An exposed strand edge offers backbone hydrogen bonds, but a binder must fit the neighboring side chains to use them. On pathogenesis-related protein 1 from flowering plants (Mesangiospermae), such an edge lay between polar loops and a helix bearing both nonpolar and acidic groups. All structures here were modeled, so every effect on binding is a prediction rather than a measurement.

Target sequence: MKIFNSSQNLFLAITFFLVLIVHLKAQDSPQDFLAVHNRARAEVGVGPLRWDEKVAAYARNYANQRKGDCAMKHSSGSYGENIAWSSGSMTGVAAVDMWVDEQFDYDYDSNTCAWDKQCGHYTQVVWRNSERLGCAKVRCNNGQTFITCNYDPPGNWVGEWPY

Starting minibinder: MKKKRIPDNHFIAFVFYDENGDVKYIAKVTPNPFEDNVFNVKIYEVINGELKKVQDEKIRVTGERVDLPPDVLSEEEKKELEEAIKEILKEL

Predicted complex (target, then binder):
Amino acid sequence: MKIFNSSQNLFLAITFFLVLIVHLKAQDSPQDFLAVHNRARAEVGVGPLRWDEKVAAYARNYANQRKGDCAMKHSSGSYGENIAWSSGSMTGVAAVDMWVDEQFDYDYDSNTCAWDKQCGHYTQVVWRNSERLGCAKVRCNNGQTFITCNYDPPGNWVGEWPY
Amino acid sequence: MKKKRIPDNHFIAFVFYDENGDVKYIAKVTPNPFEDNVFNVKIYEVINGELKKVQDEKIRVTGERVDLPPDVLSEEEKKELEEAIKEILKEL
């Protein structure tokens, strides 16, 4: 029995498994962004978003523009937009989770945020009529993180319920 | 009638690391919509890549003082967050 063949197969299998585990923990893929959005949407009975490459390209282009200054500015486009900034490392899943956490500041019966709170990131995440998602994350030149998600059609229309 | 969207707001996070270089806490800071020197602060503990909200407080900045809640962050982490909040105020 050739020991090299058995050792190579085991090493390749272990390496492949470790790479897969690392990819599952990266939490910045299109599938990762979709999963956390669609979990929140399912909880309120709205249909899932799907990844859209045109919307994603818009998000990537804008995130790349912010790479130099990491400024907390919206892109002024026609998509709905959620932005998160971090002083260091932050995953896409963490950003979306913190947007979704605004659900506890949202009152459905009145369609308002709690007094002195913000909930507009959450209402965009669960906006029934939004269909397409595109997100991007960049590490800025100073080690900060900028994350953006764009939504088409845009949500958060005044006077309309998200769901 | 022309439909209008609710104006966008922003979300700022400050990250605190453990001794291994892994993210231990995330402090989400948002300006209070009614008072310029007041911030809403949510602190999330990061456990195995998952977030658990462990504080949700209003804080007030008065001159050089920042009145942070006491219990989750170390004294050094509180100082880091205080300085970061003061920098946000300079930019506002």
């Amino acid at each position: 029995m050739k020991i090299f063949n058995s050792s190579q197969n085991l090493f390749l299998a272990i390496t492949f498994f470790l790479v897969l585990i690392v990819h599952l923990k990266a939490q910045d893929s299109p599938q990762d962004f979709l999963a956390v959005h669609n979990r929140a949407r399912a909880e309120v009975g709205v249909g899932p978003l799907r990844w859209d490459e045109k919307v994603a390209a818009y998000a990537r282009n804008y995130a790349n523009q912010r790479k130099g200054d990491c400024a907390m500015k919206h892109s002024s486009g026609s998509y709905g937009e959620n932005i998160a900034w971090s002083s260091g490392s932050m995953t896409g899943v963490a950003a979306v989770d913190m947007w979704v956490d605004e659900q506890f500041d949202y009152d459905y019966d009145s369609n308002t945020c709690a007094w002195d709170k913000q909930c507009g990131h959450y209402t965009q995440v669960v906006w029934r009529n939004s269909e397409r998602l595109g997100c991007a994350k960049v590490r800025c030149n100073n080690g900060q993180t900028f994350i953006t998600c764009n939504y088409d059609p845009p949500g958060n229309w005044v006077g309309e319920w998200p769901y | 009638m022309k439909k209008k969207r609710i104006p966008d707001n922003h979300f700022i996070a400050f990250v605190f690391y453990d001794e291994n270089g892994d993210v231990k806490y995330i402090a989400k800071v948002t300006p209070n919509p009614f008072e310029d020197n007041v911030f809403n602060v949510k602190i999330y503990e990061v456990i195995n890549g998952e977030l658990k909200k462990v504080q949700d407080e209003k804080i007030r900045v008065t001159g050089e003082r920042v009145d942070l809640p006491p219990d989750v962050l170390s004294e050094e982490e509180k100082k880091e967050l205080e300085e970061a909040i003061k920098e946000i105020l300079k930019e506002l």

The binder's first strand paired with target Trp85 and Ser87, while its other strands faced the helix around target Met98 and the loop around Asp116.

Asn9Gln ranked higher than the start and became the current lead. Binder residue 9 kept its backbone hydrogen bonds to target His74 and His121. Glutamine, longer by a methylene, also packed against Gly120 and His121 and hydrogen-bonded to the Gly120 backbone, while its main chain paired with Ile83. The extra reach probably helped seat the strand.

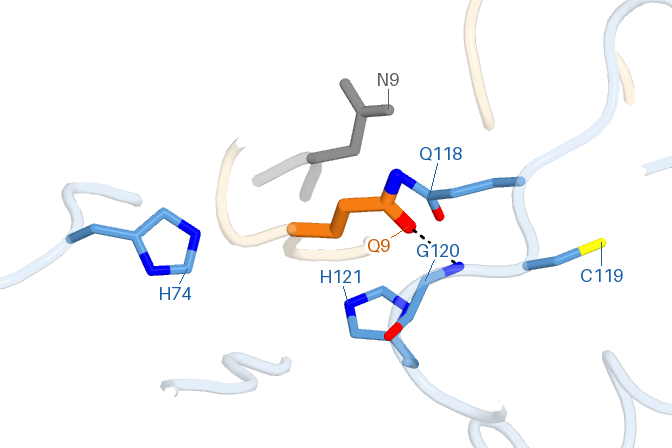
Asn9Gln near target His74, Gly120 and His121, with the old side chain gray, the new one orange and target residues blue. Only one of the repeated predictions is pictured each time, with dashes for its possible hydrogen bonds; the description keeps to bonds found in a majority of the models.

With Asp8Ser/His10Ser/Asp56Glu, predicted affinity decreased. Binder position 8 lost its backbone bond to target His74 and its packing against Glu81, position 10 left Met72, and Gln9 stopped pairing with Ile83. Glu56 preserved the salt bridge to target Lys117. A loosened first strand may have outweighed relief of the repulsion from Glu81, though no single mutation could be blamed.

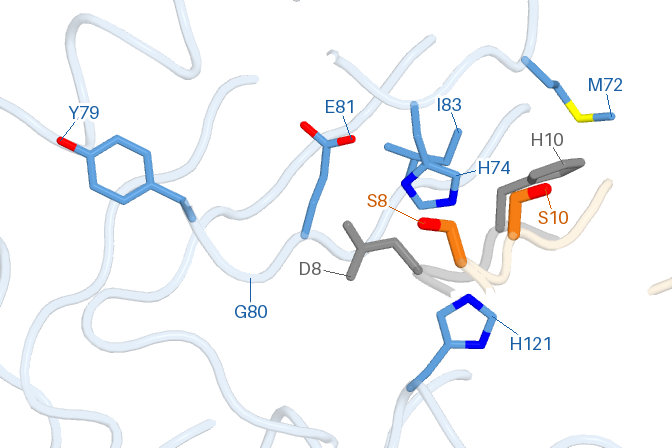
Asp8Ser and His10Ser beside target Met72, His74, Glu81 and Ile83.

Pro33Ala left computed binding about level and was not kept. Alanine gave up proline's contact with target Asp116, suggesting that this loop packing mattered little or was offset by contacts gained elsewhere.

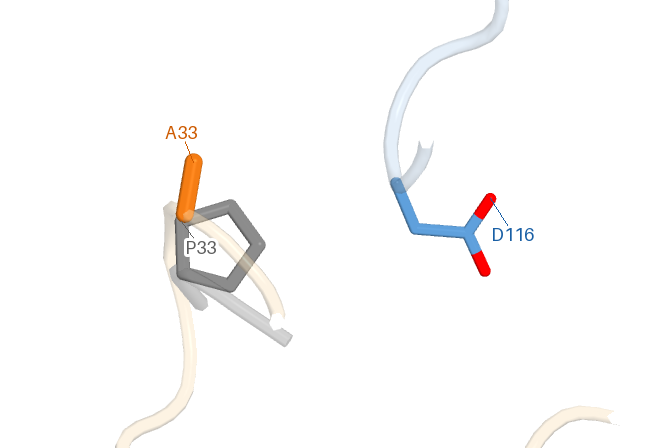
Pro33Ala beside target Asp116.

Asn32Ser outperformed the current lead in silico and was carried forward. Both residues hydrogen-bonded to target Asp116, but serine also packed against it. The shorter side chain may have let this binder loop settle closer, even though binder Glu35 now approached the same negative charge.

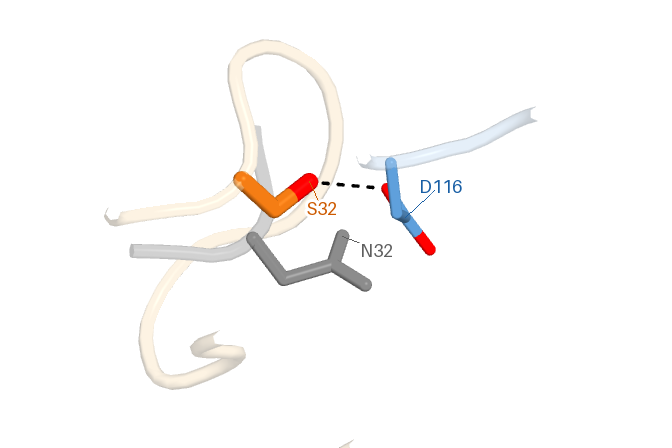
Asn32Ser beside target Asp116.

Computed binding went down with Lys4Val/Gln9His/Pro33Tyr. Binder Val4 added packing against target Val158, and Tyr33 met Asp116 and Gln118. His9, however, lost the Ile83 pairing, the Gly120 hydrogen bond and the Gln118 contact. A rigid ring plausibly fitted less well than glutamine's flexible amide, although this variant did not isolate that change.

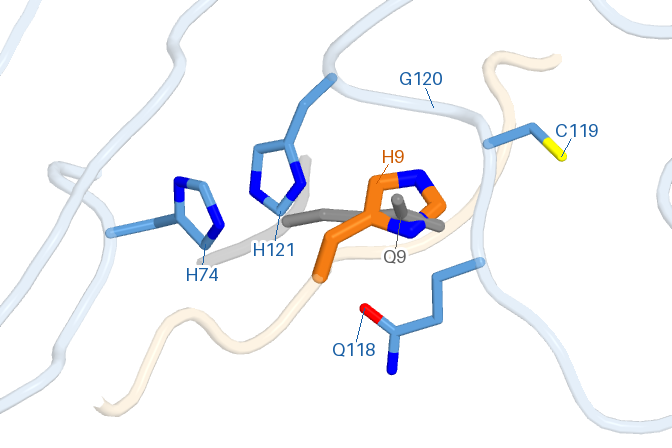
Gln9His among target His74, Gln118, Gly120 and His121.

Ala13Gly made no appreciable difference to the ranking and was set aside. Removing the methyl group cost a contact with target Ser86, but the strand's bonds to Trp85 and Ser87, which required no side chain, survived.

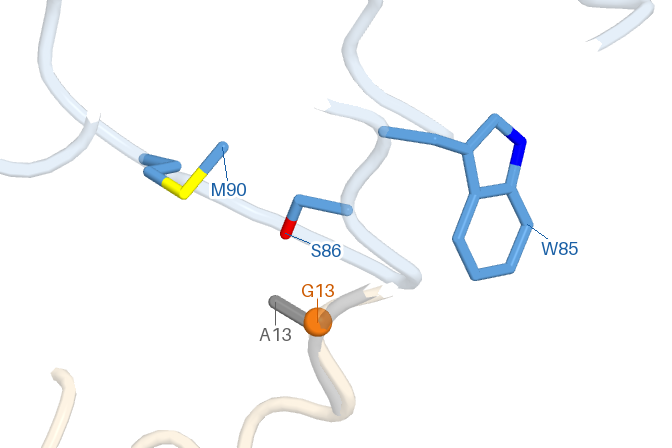
Ala13Gly near target Trp85, Ser86 and Met90.

Predicted affinity increased with His10Ser/Ile12Tyr/Ala13Gly, which became the current lead. These first-strand positions kept their target partners, apart from Ser86, and binder Ile26 gained contact with target Met90. Tyr12 lay against Met72 and Trp85, as isoleucine had. Such similar contacts did not explain the gain, so the credit stayed with the combination.

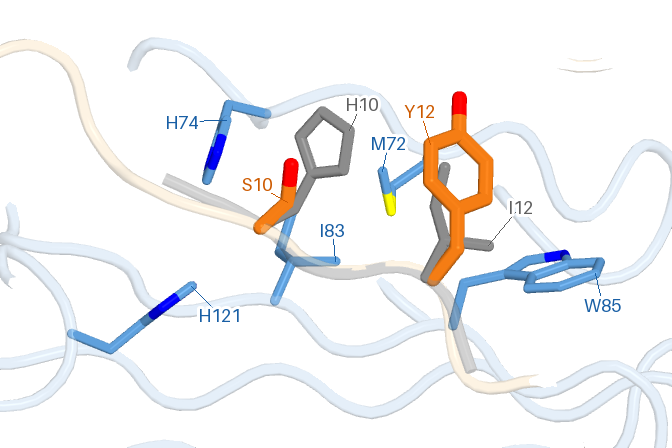
His10Ser and Ile12Tyr near target Met72, Ile83, Trp85 and His121.

Lys4Arg ranked alongside the current lead and was not adopted. Arginine added packing against target Val158, but the backbone bond to that residue, shared by lysine and valine, was probably what mattered here.

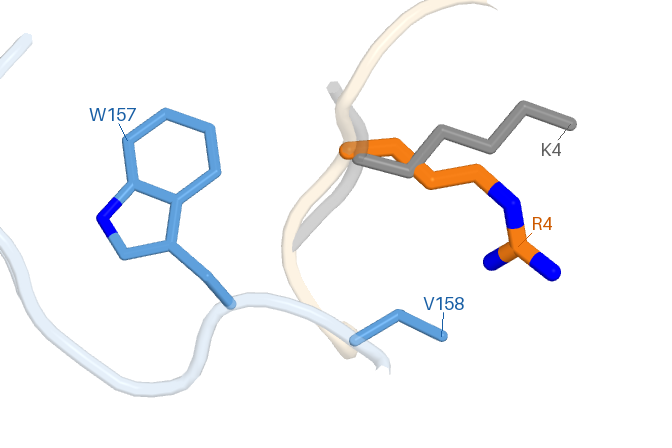
Lys4Arg beside target Trp157 and Val158.

Lys58Val/Ile59Val/Asp71Gly ranked higher and took over as the current lead. On the binder's fourth strand, Val58 still packed against target Asp116 but gave up the salt bridge. Positions 59 and 71 had no stable target contact before or after. Binder Val38 now reached Asp116, and the Pro31 backbone bonded to target Gln118. A better fit around this loop may have compensated for the ion pair, whose value is often modest near water, but the responsible mutation remained unknown.

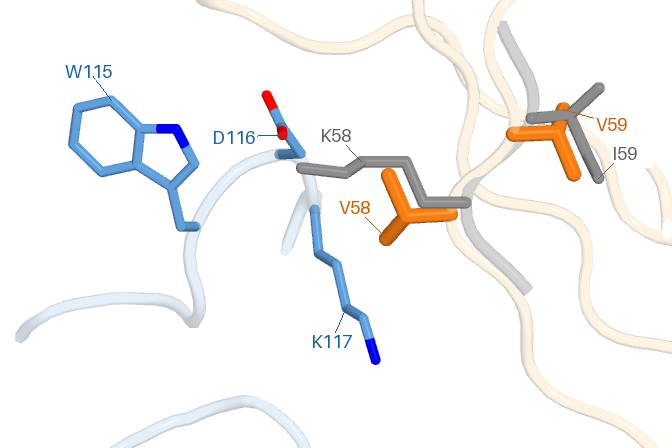
Lys58Val and Ile59Val with target Trp115, Asp116 and Lys117.

Predicted affinity held steady with Pro31Ile, so proline stayed. Either residue bonded to target Gln118 through its backbone, apparently leaving the side chain little to do.

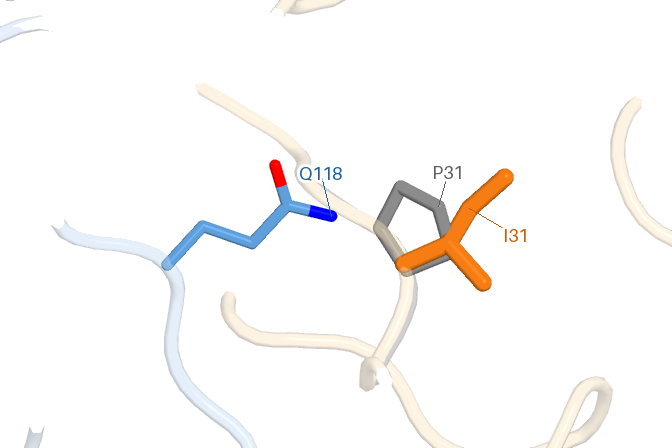
Pro31Ile beside target Gln118.

Ile26Met was neutral in silico and was not retained. From the binder's second strand, methionine kept the contacts with target Met90 and Met98 and extended to Ala94. Isoleucine presumably covered this nonpolar patch well enough already.

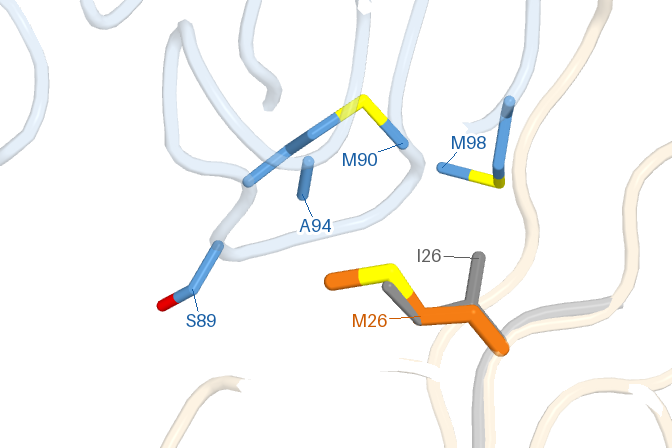
Ile26Met near target Met90, Ala94 and Met98.

Tyr17Asn left the ranking essentially unchanged, and the current lead stood. The shorter asparagine lost tyrosine's hydrogen bond to the target Ser89 backbone. Water may have satisfied that group about equally well.

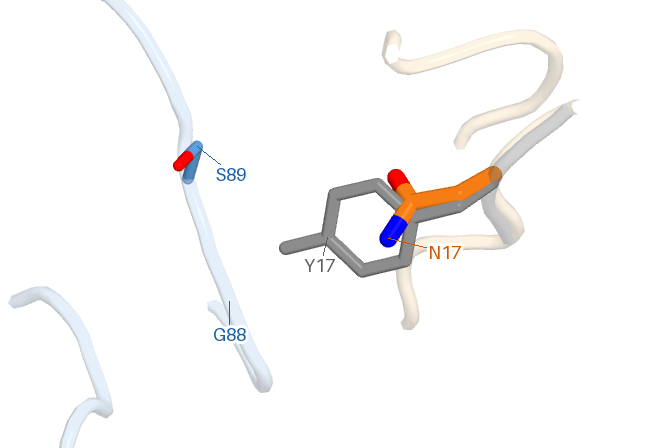
Tyr17Asn near target Gly88 and Ser89.

Tyr12Ser roughly matched the current lead without replacing it. Serine still touched target Trp85 but lost Met72, while binder Gln9 gained a bond to the target His121 backbone. An aromatic ring therefore seemed dispensable here, a reason not to credit the earlier triple mutation to tyrosine alone.

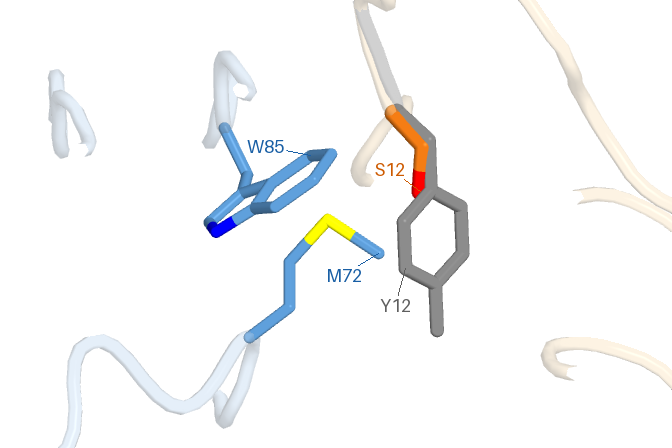
Tyr12Ser beside target Met72 and Trp85.

Val23Asn/Ile26Met/Asn40Tyr underperformed in silico. Binder Asn23 formed hydrogen bonds with target Ser89, which valine had only grazed, and Met26 kept isoleucine's partners. Tyr40 retained contact with target Lys117, added Asp116 and bonded to the Trp115 backbone. Yet binder Ser32 lost its hold on Asp116, and Pro31 its bond to Gln118. Since Ile26Met alone was neutral, crowding by tyrosine was a plausible cause, though Asn23 could not be excluded.

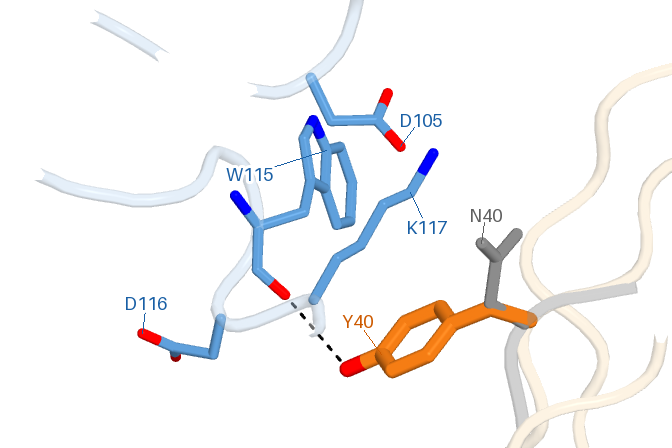
Asn40Tyr near target Trp115, Asp116 and Lys117.

With Phe14Gly, computed binding stayed about the same, and the mutation was dropped. Glycine lost the ring's packing against target Trp85 and only brushed Ser87, while binder Tyr12 traded Met72 for Ser87. This stretch probably relied more on backbone pairing than on bulk.

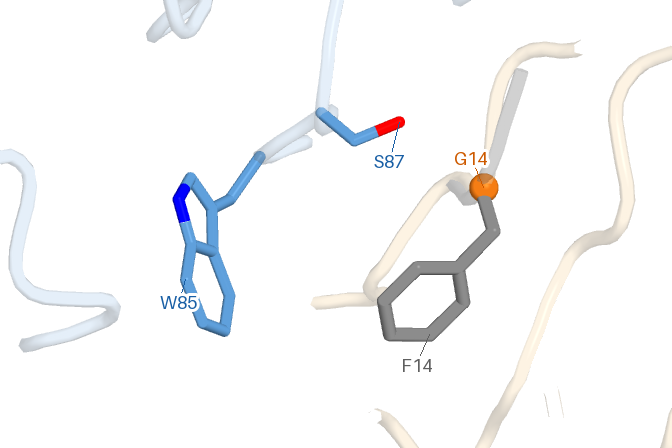
Phe14Gly beside target Trp85 and Ser87.

The best design overall carried Asn9Gln/His10Ser/Ile12Tyr/Ala13Gly/Asn32Ser/Lys58Val/Ile59Val/Asp71Gly. It ranked far higher than the start, with a confidently predicted interface.

Final sequence: MKKKRIPDQSFYGFVFYDENGDVKYIAKVTPSPFEDNVFNVKIYEVINGELKKVQDEVVRVTGERVDLPPGVLSEEEKKELEEAIKEILKEL

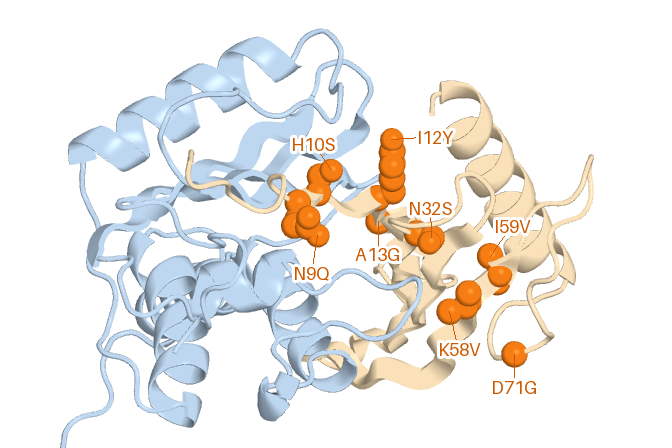
The final complex, with the target pale blue, the binder pale orange and side chains that differ from the start as orange spheres.

For this target, the predictions favored a binder strand, residues 9 to 15, paired with target Ile83 through Ser87, with glutamine at position 9 reaching Gly120 and His121. They also favored a small hydrogen-bonding residue at position 32 against target Asp116, and accepted nonpolar valine nearby at 58. Either isoleucine or methionine suited position 26, facing target Met90 and Met98.

Other modeled anchors were never varied. Binder Phe11, Tyr44 and Leu51 supplied aromatic or aliphatic packing around target Met98, while binder Lys28, Lys42 and Lys53 met the helix's acidic groups. Binder positions 4, 12, 13, 14, 17, 31 and 33 tolerated the single substitutions tried. The predictions disfavored combinations that loosened the backbone bonds at binder positions 8 and 9, or that put bulk at position 40 while giving up the bonds to target Asp116 and Gln118.